# Mutating a minibinder against thiamine diphosphokinase

The target is thiamine diphosphokinase from Rhodobacterales.

Target sequence: MTNSSHFTVTQGVNLIGGGLVNEQDINDIRKSGKSLFCADSGLNYALKNNLLVSGLIGDLDSVDSQKDATYPVIFDQSQDTNDLEKSLDAINAKYIICYGFLGGRLDHSLASFNVISKTKQVVFLIGEEDVCVVCPKNLKLNLPIGTRFALFPMDKTFAKSKGLMWNLDGILMSPNGRISTSNESIEKHIEIWIDDGLALAIFPRNTLPTIINQWPF

Starting binder: MSRYEEVIKTMRTELKSEFGVNFSDEDFEELLDLADELGLSIVYDFNFDGKPAIYIDPEGADKEDVEKLKDFLKRFGLDLDEKGFIIYKR

This is the structural model for those sequences.
């Protein structure tokens, strides 16, 4: 057995999980033109909405309806990893837009934040109102003035910024100390530097096309 | 190495090791530039119908754009089947 089960994609892909998924998520997936992968019960959303599926990552229970599947299945029964982790191990892409991994159960959302903080993959988690992504070491974006923004440290984090109402000045942030929520742009050009540490950047959901187009992949 | 560069390196290795396709640096960059221009993804799939495959299958891809890529690939002795797979010449 010489080959590992995986996908490699030169562009961004969509991944749909079993959490909270709404009509806007389905519409965004359908219009995107990107390959769609399903994690476990996330397949049910794709089948219900007649979405073309490029692959399924899950266990035998999630593949019960797969007798006639026309797409690859990566079977993974590991109890040590969650659906997002399993999917990120199987899919090697420029970036991954994840639906159905936020909202609903709070612990699933926290687990999703944990997973994206540990991966080398570029992952955009889509919530009802927001998109969440690990902030690059140096981030430069052009956004409309007044765009809401948050930076939440997942560990001790030193950060600087330009163009925000509440600029970060290199003061230590931490999950149980100083954080930067409910911030917003006051200039068209914003810049974030993460000197040390790791933080989640959170944007309004509708900015996703703009931030992807400017992202430092 | 950026994330994008890592993915591209992986794809090139897969082309060589799984399919015996070894583009020059210039030809591979030209392929990627064309795919980007057309909004098309190149996908390695470990198990399409029991075998590894490389294809172009973004949901909603314009048929005309796929034909442009087919024309490009023919310069290198490669072709796409009706489902958009890259098929070796040999």
């Amino acid at each position: 057995m010489t080959n590992s089960s995986h996908f490699t994609v030169t562009q961004g892909v969509n991944l749909i999980g079993g959490g909270l998924v709404n009509e806007q998520d389905i519409n965004d997936i359908r219009k995107s033109g990107k390959s769609l992968f399903c994690a476990d019960s996330g397949l049910n959303y794709a089948l219900k909405n007649n979405l073309l599926v490029s692959g399924l990552i899950g266990d035998l229970d999630s593949v019960d309806s797969q007798k006639d599947a026309t797409y690859p299945v990566i079977f993974d029964q590991s109890q040590d990893t969650n659906d997002l982790e399993k999917s990120l191990d199987a899919i090697n892409a420029k970036y991954i837009i994840c639906y159905g991994f936020l909202g609903g159960r709070l612990d699933h959302s926290l687990a999703s934040f944990n997973v994206i903080s540990k991966t080398k993959q570029v992952v955009f988690l889509i919530g009802e109102e927001d998109v969440c992504v690990v902030c690059p070491k140096n981030l430069k974006l052009n956004l409309p003035i007044g765009t809401r923004f948050a930076l939440f440290p997942m560990d001790k984090t030193f950060a600087k910024s330009k163009g925000l109402m509440w600029n970060l000045d290199g003061i230590l942030m931490s999950p149980n100390g100083r954080i930067s929520t409910s911030n917003e742009s006051i200039e068209k050009h914003i810049e974030i530097w993460i000197d040390d540490g790791l933080a989640l950047a959170i944007f309004p959901r509708n900015t996703l096309p703009t931030i992807i187009n400017q992202w430092p992949f | 190495m950026s994330r994008y560069e890592e993915v591209i390196k992986t794809m090139r290795t897969e082309l060589k090791s799984e399919f015996g396709v070894n583009f020059s640096d210039e030809d591979f960059e030209e392929l990627l530039d064309l795919a980007d221009e057309l909004g098309l993804s190149i996908v390695y799939d470990f198990n399409f119908d029991g075998k590894p495959a490389i294809y172009i299958d973004p949901e909603g891809a314009d048929k005309e754009d796929v034909e442009k890529l087919k024309d490009f690939l023919k310069r290198f002795g490669l072709d796409l089947d009706e489902k958009g797979f890259i098929i070796y010449k040999r």

Every structure and binding outcome here comes from computation rather than experiment.

## 1. Y4N and Y44L

Problem: What would you expect if the starting binder acquired Y4N and Y44L?

Solution: Expect much weaker binding, with no reliable placement on the target. Binder Tyr4, in the first helix, lies against target Lys94 and Phe217, while Tyr44, in the first strand, covers target His6 and Thr8. Losing both broad rings may remove too much packing. The starting design remains the parent, meaning the best so far.

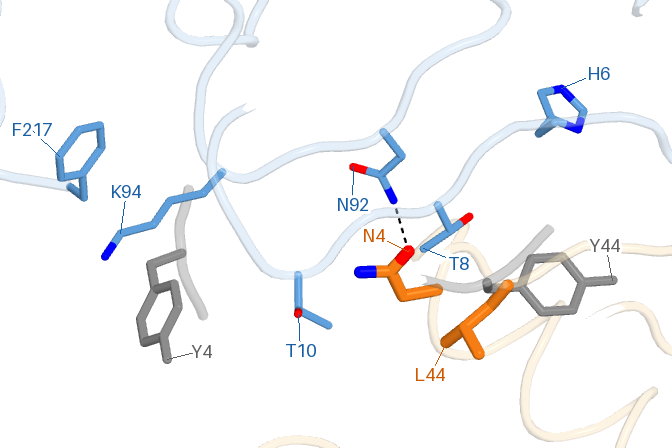
Y4N and Y44L near target His6, Thr8, Lys94 and Phe217, with old side chains gray, new ones orange and target residues blue. The close-ups each come from a single predicted structure, whose polar contacts are dashed; the text goes by what most predictions agree on, which may be fewer bonds.

## 2. Y4Q and L40Q

Problem: Briefly, how do Y4Q and L40Q change binding?

Solution: They sharply erode predicted binding, leaving no convincing complex. Binder loop residue Leu40 only grazes target Gln11 in the parent, so the lost Tyr4 ring is the likelier cause, though neither mutation is tested alone.

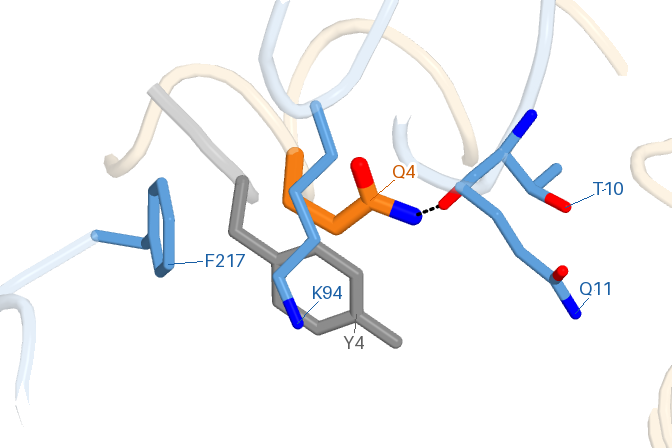
Y4Q beside target Lys94 and Phe217.

## 3. R3N and G60S

Problem: Which binds more strongly, the parent or its R3N, G60S mutant?

Solution: The mutant is predicted to be stronger and becomes the parent. In the binder's first helix, Arg3 hydrogen-bonds to target Asn92, Gln121 and the Ala93 backbone. Asn3 instead bonds to the backbones of Ala93 and Lys94 and rests against Lys120 and Gln121. A short, neutral amide may suit this lysine-flanked spot better than a long cation. Binder Ser60 makes no lasting contact, but could contribute by shaping its loop.

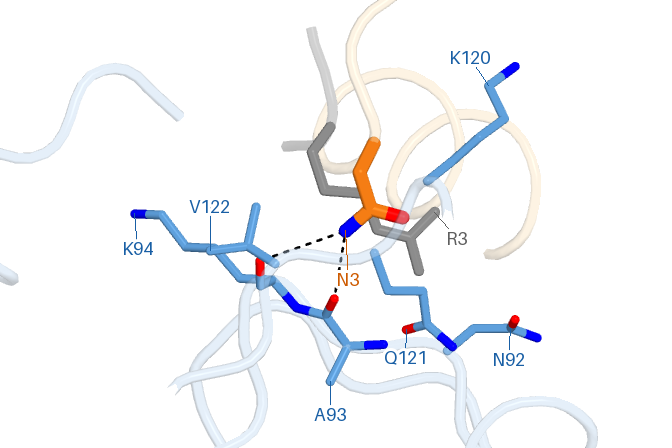
R3N among target Asn92, Ala93, Lys94, Lys120 and Gln121.

## 4. E6K, T10V and E14D

Problem: True or false: E6K, T10V and E14D together weaken binding.

Solution: True, predicted binding collapses and the placement becomes uncertain. All three sit in the binder's first helix. Lys6 replaces a salt bridge to target Lys120 with possible repulsion, Val10 removes a hydroxyl beside target Thr8, and Asp14 may be too short for Glu14's hydrogen bonds to target His6 and Thr8.

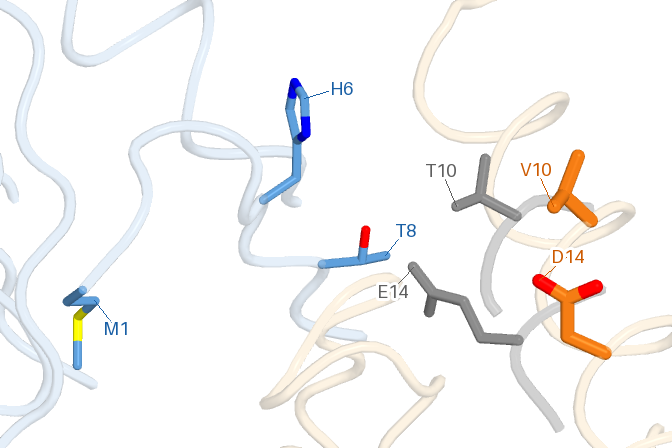
E14D and T10V near target His6 and Thr8.

## 5. D57E and E59F

Problem: With D57E and E59F, would the binder hold the target more firmly?

Solution: Yes, the prediction is firmer binding, and both mutations carry forward. Neither binder loop position has a steady contact in the parent. The longer Glu57 now packs against target Ser35 and hydrogen-bonds to it, which may help. Phe59 finds no consistent partner, so the contacts reveal no role for it here.

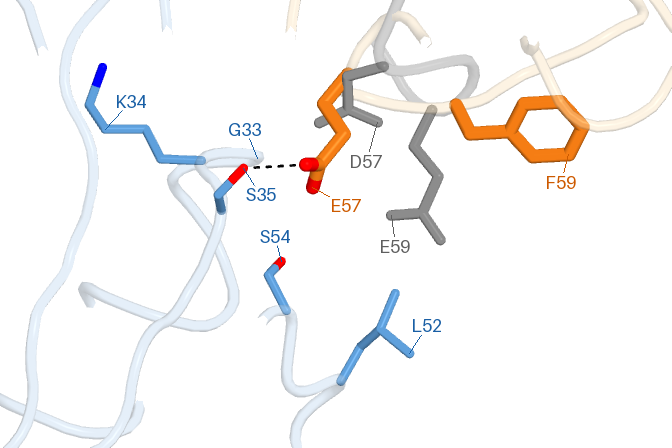
D57E and E59F near target Lys34, Ser35 and Leu52.

## 6. S2T, E57D and L80I

Problem: If the parent acquires S2T, E57D and L80I, which way does binding move?

Solution: Upward, by prediction, making this the new parent. Binder Asp57 keeps the hydrogen bond to target Ser35, while Phe59 now settles against target Lys34, Ser35 and Leu52. The shorter acid may let the ring reach this partly nonpolar patch. Binder Thr2 just brushes target Phe217, as serine does, and Ile80 in the third strand has no stable contact. No single mutation can take the credit.

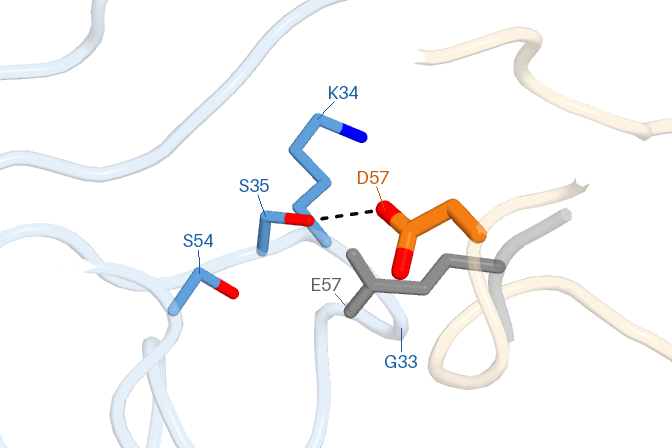
E57D near target Lys34, Ser35 and Ser54.

## 7. V7I and M11I

Problem: What would you expect from V7I with M11I?

Solution: Expect far weaker binding. On the binder's first helix, Ile7 keeps valine's contacts with target Asn92 and Ala93 and adds Thr8, while Ile11, like methionine, touches target Thr8 and Thr10. However, binder Asn3 trades its bonds to the target backbone for one to Asn92, and Glu14 loses target His6. The new branched side chains may nudge the helix out of position.

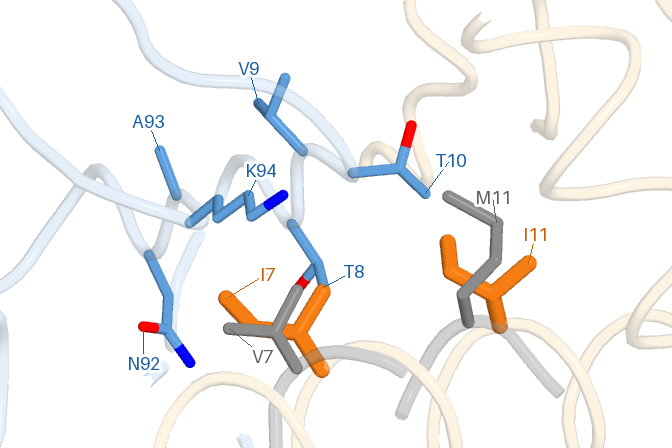
V7I and M11I facing target Thr8, Thr10, Asn92 and Ala93.

## 8. V7I and T10I

Problem: What do V7I and T10I do to binding?

Solution: They greatly reduce modelled binding. Binder Ile7 additionally reaches target Thr8 and Thr10, but Ile10 and Met11 lose their packing on Thr8. Binder Asn3 again gives up its bonds to the target backbone, suggesting little room for extra bulk beneath this helix.

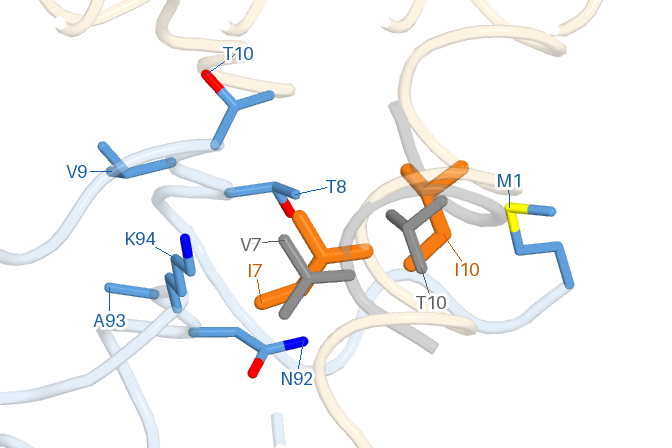
V7I and T10I near target Thr8, Thr10, Asn92 and Ala93.

## 9. Y44L and Y55R

Problem: Which ranks higher for binding, the Y44L, Y55R mutant or the parent?

Solution: The parent is predicted to bind far more strongly. Binder Leu44 retains backbone pairing and packing with target Thr8 but loses His6. In the binder's second strand, Arg55 reaches target Pro72 and the Ser54 backbone, where Tyr55 has no steady partner. These gains apparently cannot offset the losses, which include binder Asp36's bond to target Gln11.

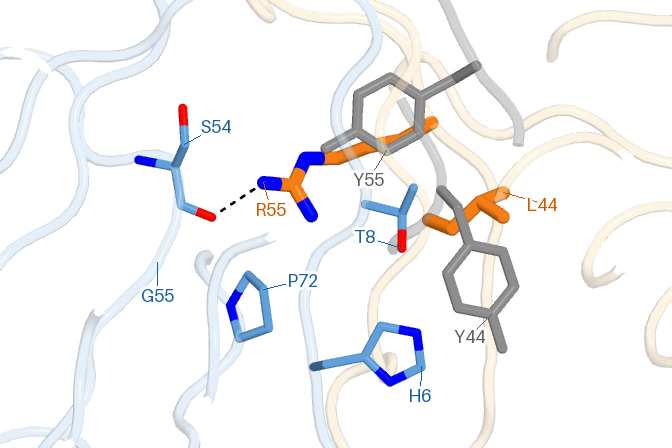
Y44L and Y55R near target His6, Thr8, Ser54 and Pro72.

## 10. Y44L and D45Y

Problem: True or false: Y44L with D45Y makes a weaker binder.

Solution: True, it is predicted to be much weaker. Binder Tyr45 extends aspartate's contact with target Phe7 to Pro72 and Ile74, but Leu44 packs against neither target His6 nor Thr8. Binder Ile42 also loses a hydrogen bond to target Thr10. A ring at 45 does not seem to replace the one at 44.

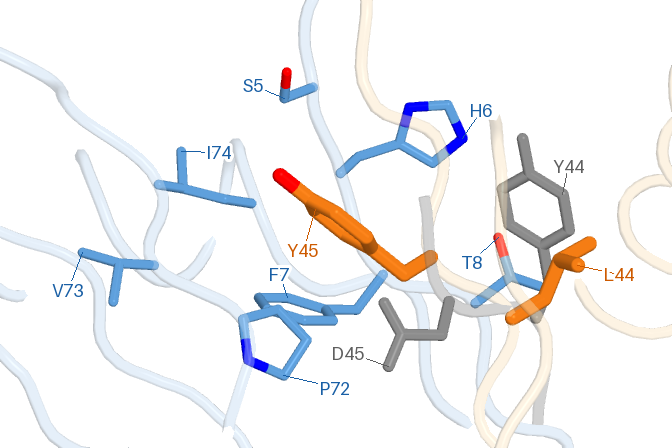
D45Y and Y44L near target His6, Phe7, Thr8, Pro72 and Ile74.

## 11. F46Y and Y55R

Problem: Would F46Y and Y55R give a firmer hold on the target?

Solution: No, the modelled hold is far looser. Just past the binder's first strand, Phe46 nestles against target Ser4 through Phe7, plus Pro72 and Ile74. Tyr46 keeps only Ser5 and His6, perhaps because its hydroxyl fits the hydrophobic patch poorly. Binder Arg55 bonds to the target Ser54 backbone, but Glu14 loses both hydrogen bonds.

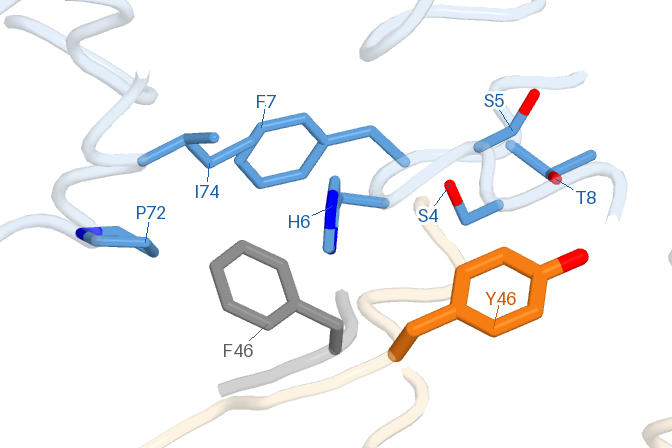
F46Y near target His6, Phe7, Pro72 and Ile74.

## 12. V7I and Y44L

Problem: Suppose the parent gains V7I and Y44L. In which direction does binding go?

Solution: Steeply downward, in the prediction. Binder Ile7 again adds contact with target Thr8, while binder Thr10 loses it. Binder Leu44 and Glu14 both let go of target His6. Crowding under the helix and poorer coverage of His6 may each contribute.

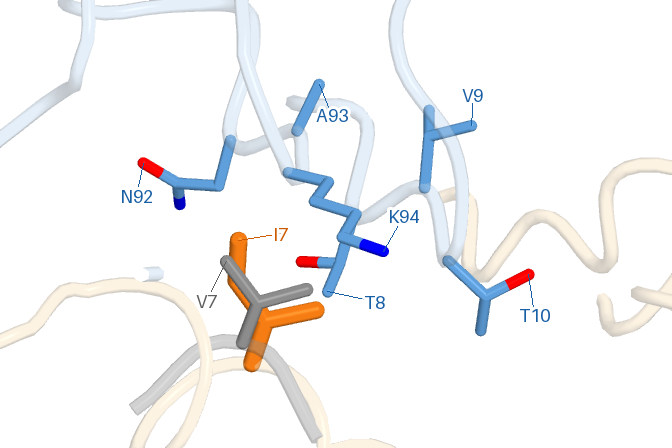
V7I near target Thr8, Asn92 and Ala93.

## 13. N3K, F28K and Y55R

Problem: What would you expect from N3K, F28K and Y55R?

Solution: Expect a large loss of binding, with no dependable bound arrangement. Binder Lys3 removes the amide that bonds to the target backbone and brings positive charge near target Lys94 and Lys120. Binder Phe28, in the second helix, and Tyr55 have no regular target contact, so charging them might disturb the binder's own fold.

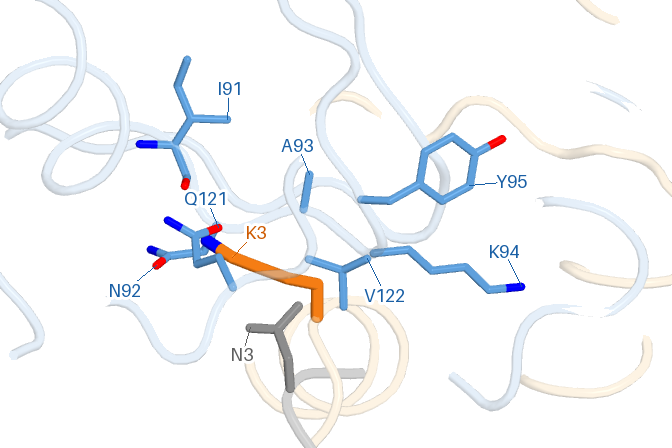
N3K, overlaid on the parent's pose, near target Ala93, Lys94 and Gln121.

## 14. I42Y and F59I

Problem: Briefly, how do I42Y and F59I affect binding?

Solution: They severely erode computed binding, and no clear docking emerges. Binder Ile42 hydrogen-bonds through its backbone to target Thr10, a strand pairing that a bulky tyrosine could distort. Binder Ile59 removes the flat ring covering target Gly33, Lys34, Ser35 and Leu52. Either could be responsible.

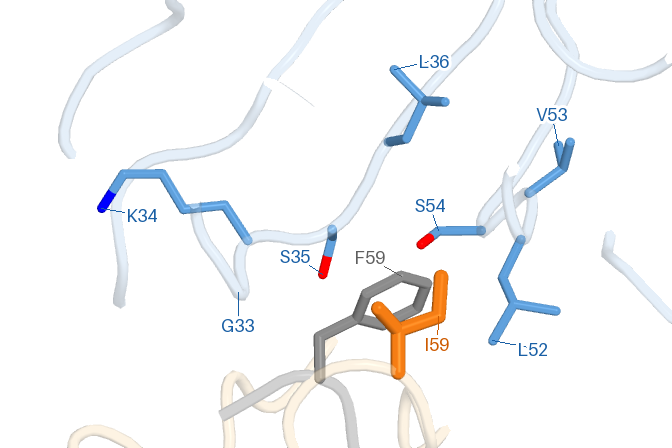
F59I near target Gly33, Lys34, Ser35 and Leu52.

## 15. M11A and V43A

Problem: Which binds more strongly, the parent or its M11A, V43A mutant?

Solution: The parent, by a wide predicted margin, and the mutant cannot be placed reliably. Binder Met11 packs against target Thr8 and Thr10, and strand residue Val43 against target Val9. Two alanines probably leave gaps at the center of the interface.

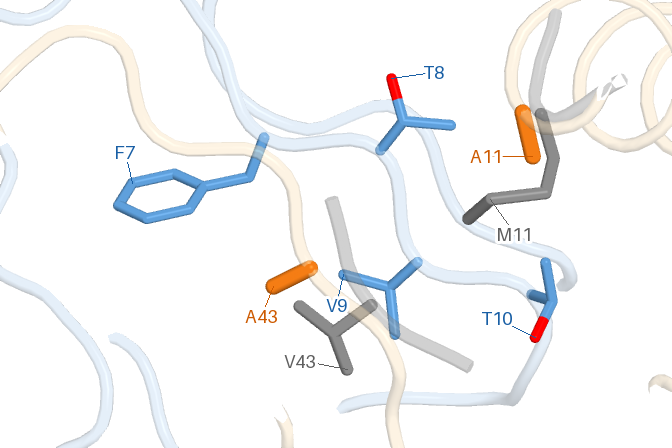
V43A and M11A beside target Thr8, Val9 and Thr10.

## 16. N3K, E37K and F46Y

Problem: True or false: N3K, E37K and F46Y together weaken binding.

Solution: True, modelled binding falls sharply. Binder Lys3 bonds to target Asn92 instead of the Ala93 and Lys94 backbones. Binder Tyr46 gains a hydrogen bond to target His6 but again abandons Phe7, Pro72 and Ile74, and Glu14 again loses its bonds. Binder position 37, in the second helix, has no steady contact before or after. The new polar contacts seem a poor trade.

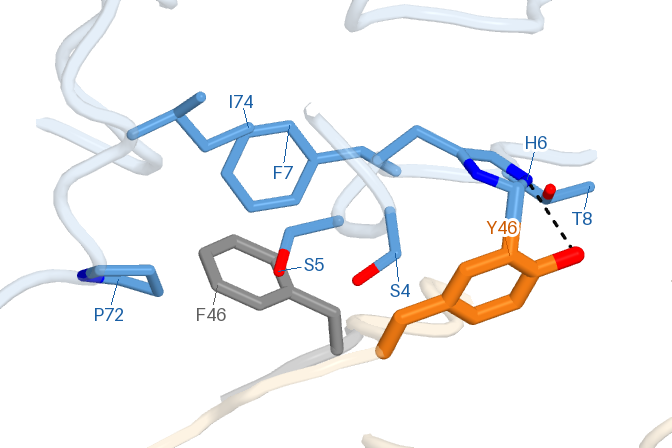
F46Y beside target Ser5, His6, Phe7, Pro72 and Ile74.

## 17. E6Y and M11F

Problem: Would the binder grip more firmly with E6Y and M11F?

Solution: No, much less firmly by prediction, with no trustworthy pose. Binder Glu6 only skims target Lys120 in this parent, whereas Met11 fits against target Thr8 and Thr10. A rigid ring may not fit where flexible methionine does, although Tyr6 could also contribute.

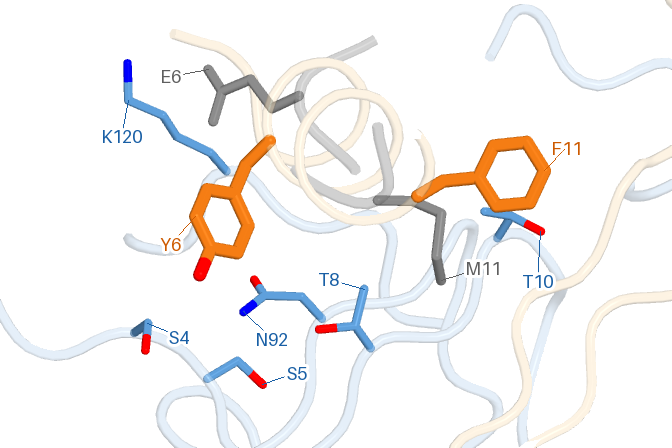
M11F and E6Y near target Thr8, Thr10 and Lys120.

## 18. F46I and F59Y

Problem: If the parent takes on F46I and F59Y, where does binding move?

Solution: Downward in the prediction, though moderately. Binder Ile46 keeps backbone pairing and packing with target His6 but loses phenylalanine's other contacts. Binder Tyr59 retains target Lys34, Ser35 and Leu52, loses Gly33 and adds a hydrogen bond to the Leu52 backbone. The lost packing at 46 is the likelier cause.

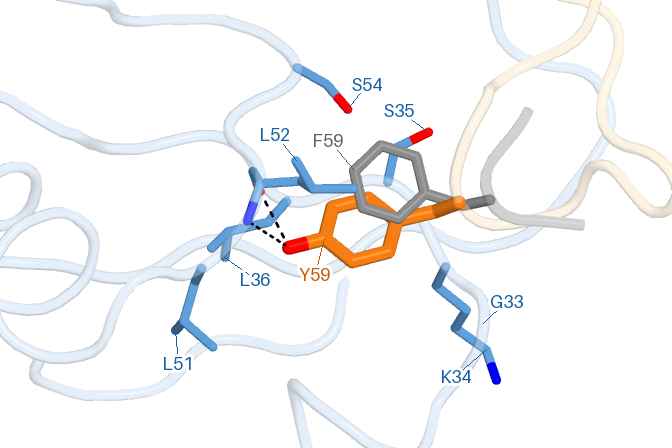
F59Y near target Gly33, Lys34, Ser35 and Leu52.

## The best design and what the target wants

The best design is mutant 6, with a confidently modelled interface and far stronger predicted binding than the start. It carries S2T, R3N, E59F, G60S and L80I, with position 57 back to aspartate.

Final binder: MTNYEEVIKTMRTELKSEFGVNFSDEDFEELLDLADELGLSIVYDFNFDGKPAIYIDPFSADKEDVEKLKDFLKRFGLDIDEKGFIIYKR

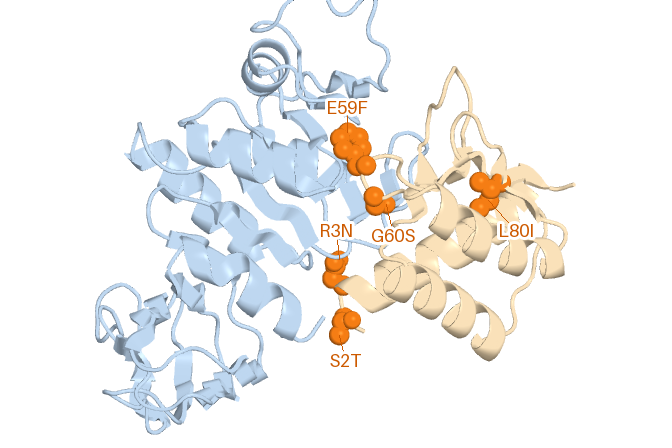
The final complex, with the target pale blue, the binder pale orange and side chains that differ from the start as orange spheres.

The predictions favor a binder whose residues 42 to 46 pair, backbone to backbone, with target His6, Thr8 and Thr10. Along that stretch they favor branched hydrophobic Ile42 and Val43, aromatic Tyr44 over target His6 and Thr8, and nonpolar Phe46 against target Phe7, Pro72 and Ile74.

On the binder's first helix, they favor a short amide at 3 for the target Ala93 and Lys94 backbones, a ring at 4 for target Lys94 and Phe217, compact Val7 and Thr10, flexible Met11, and Glu14 to reach target His6 and Thr8. Farther along, binder Asp36 bonds to target Gln11, an acid at 57 bonds to target Ser35, and a ring at 59 covers target Lys34 and Leu52.

Because every mutant combines mutations, individual preferences remain inferences. The predictions argue against extra bulk at binder position 7, resizing Met11, lysine at 3 or 6, arginine at 55, and replacing Tyr4, Tyr44 or Phe46, even when the change adds a new contact.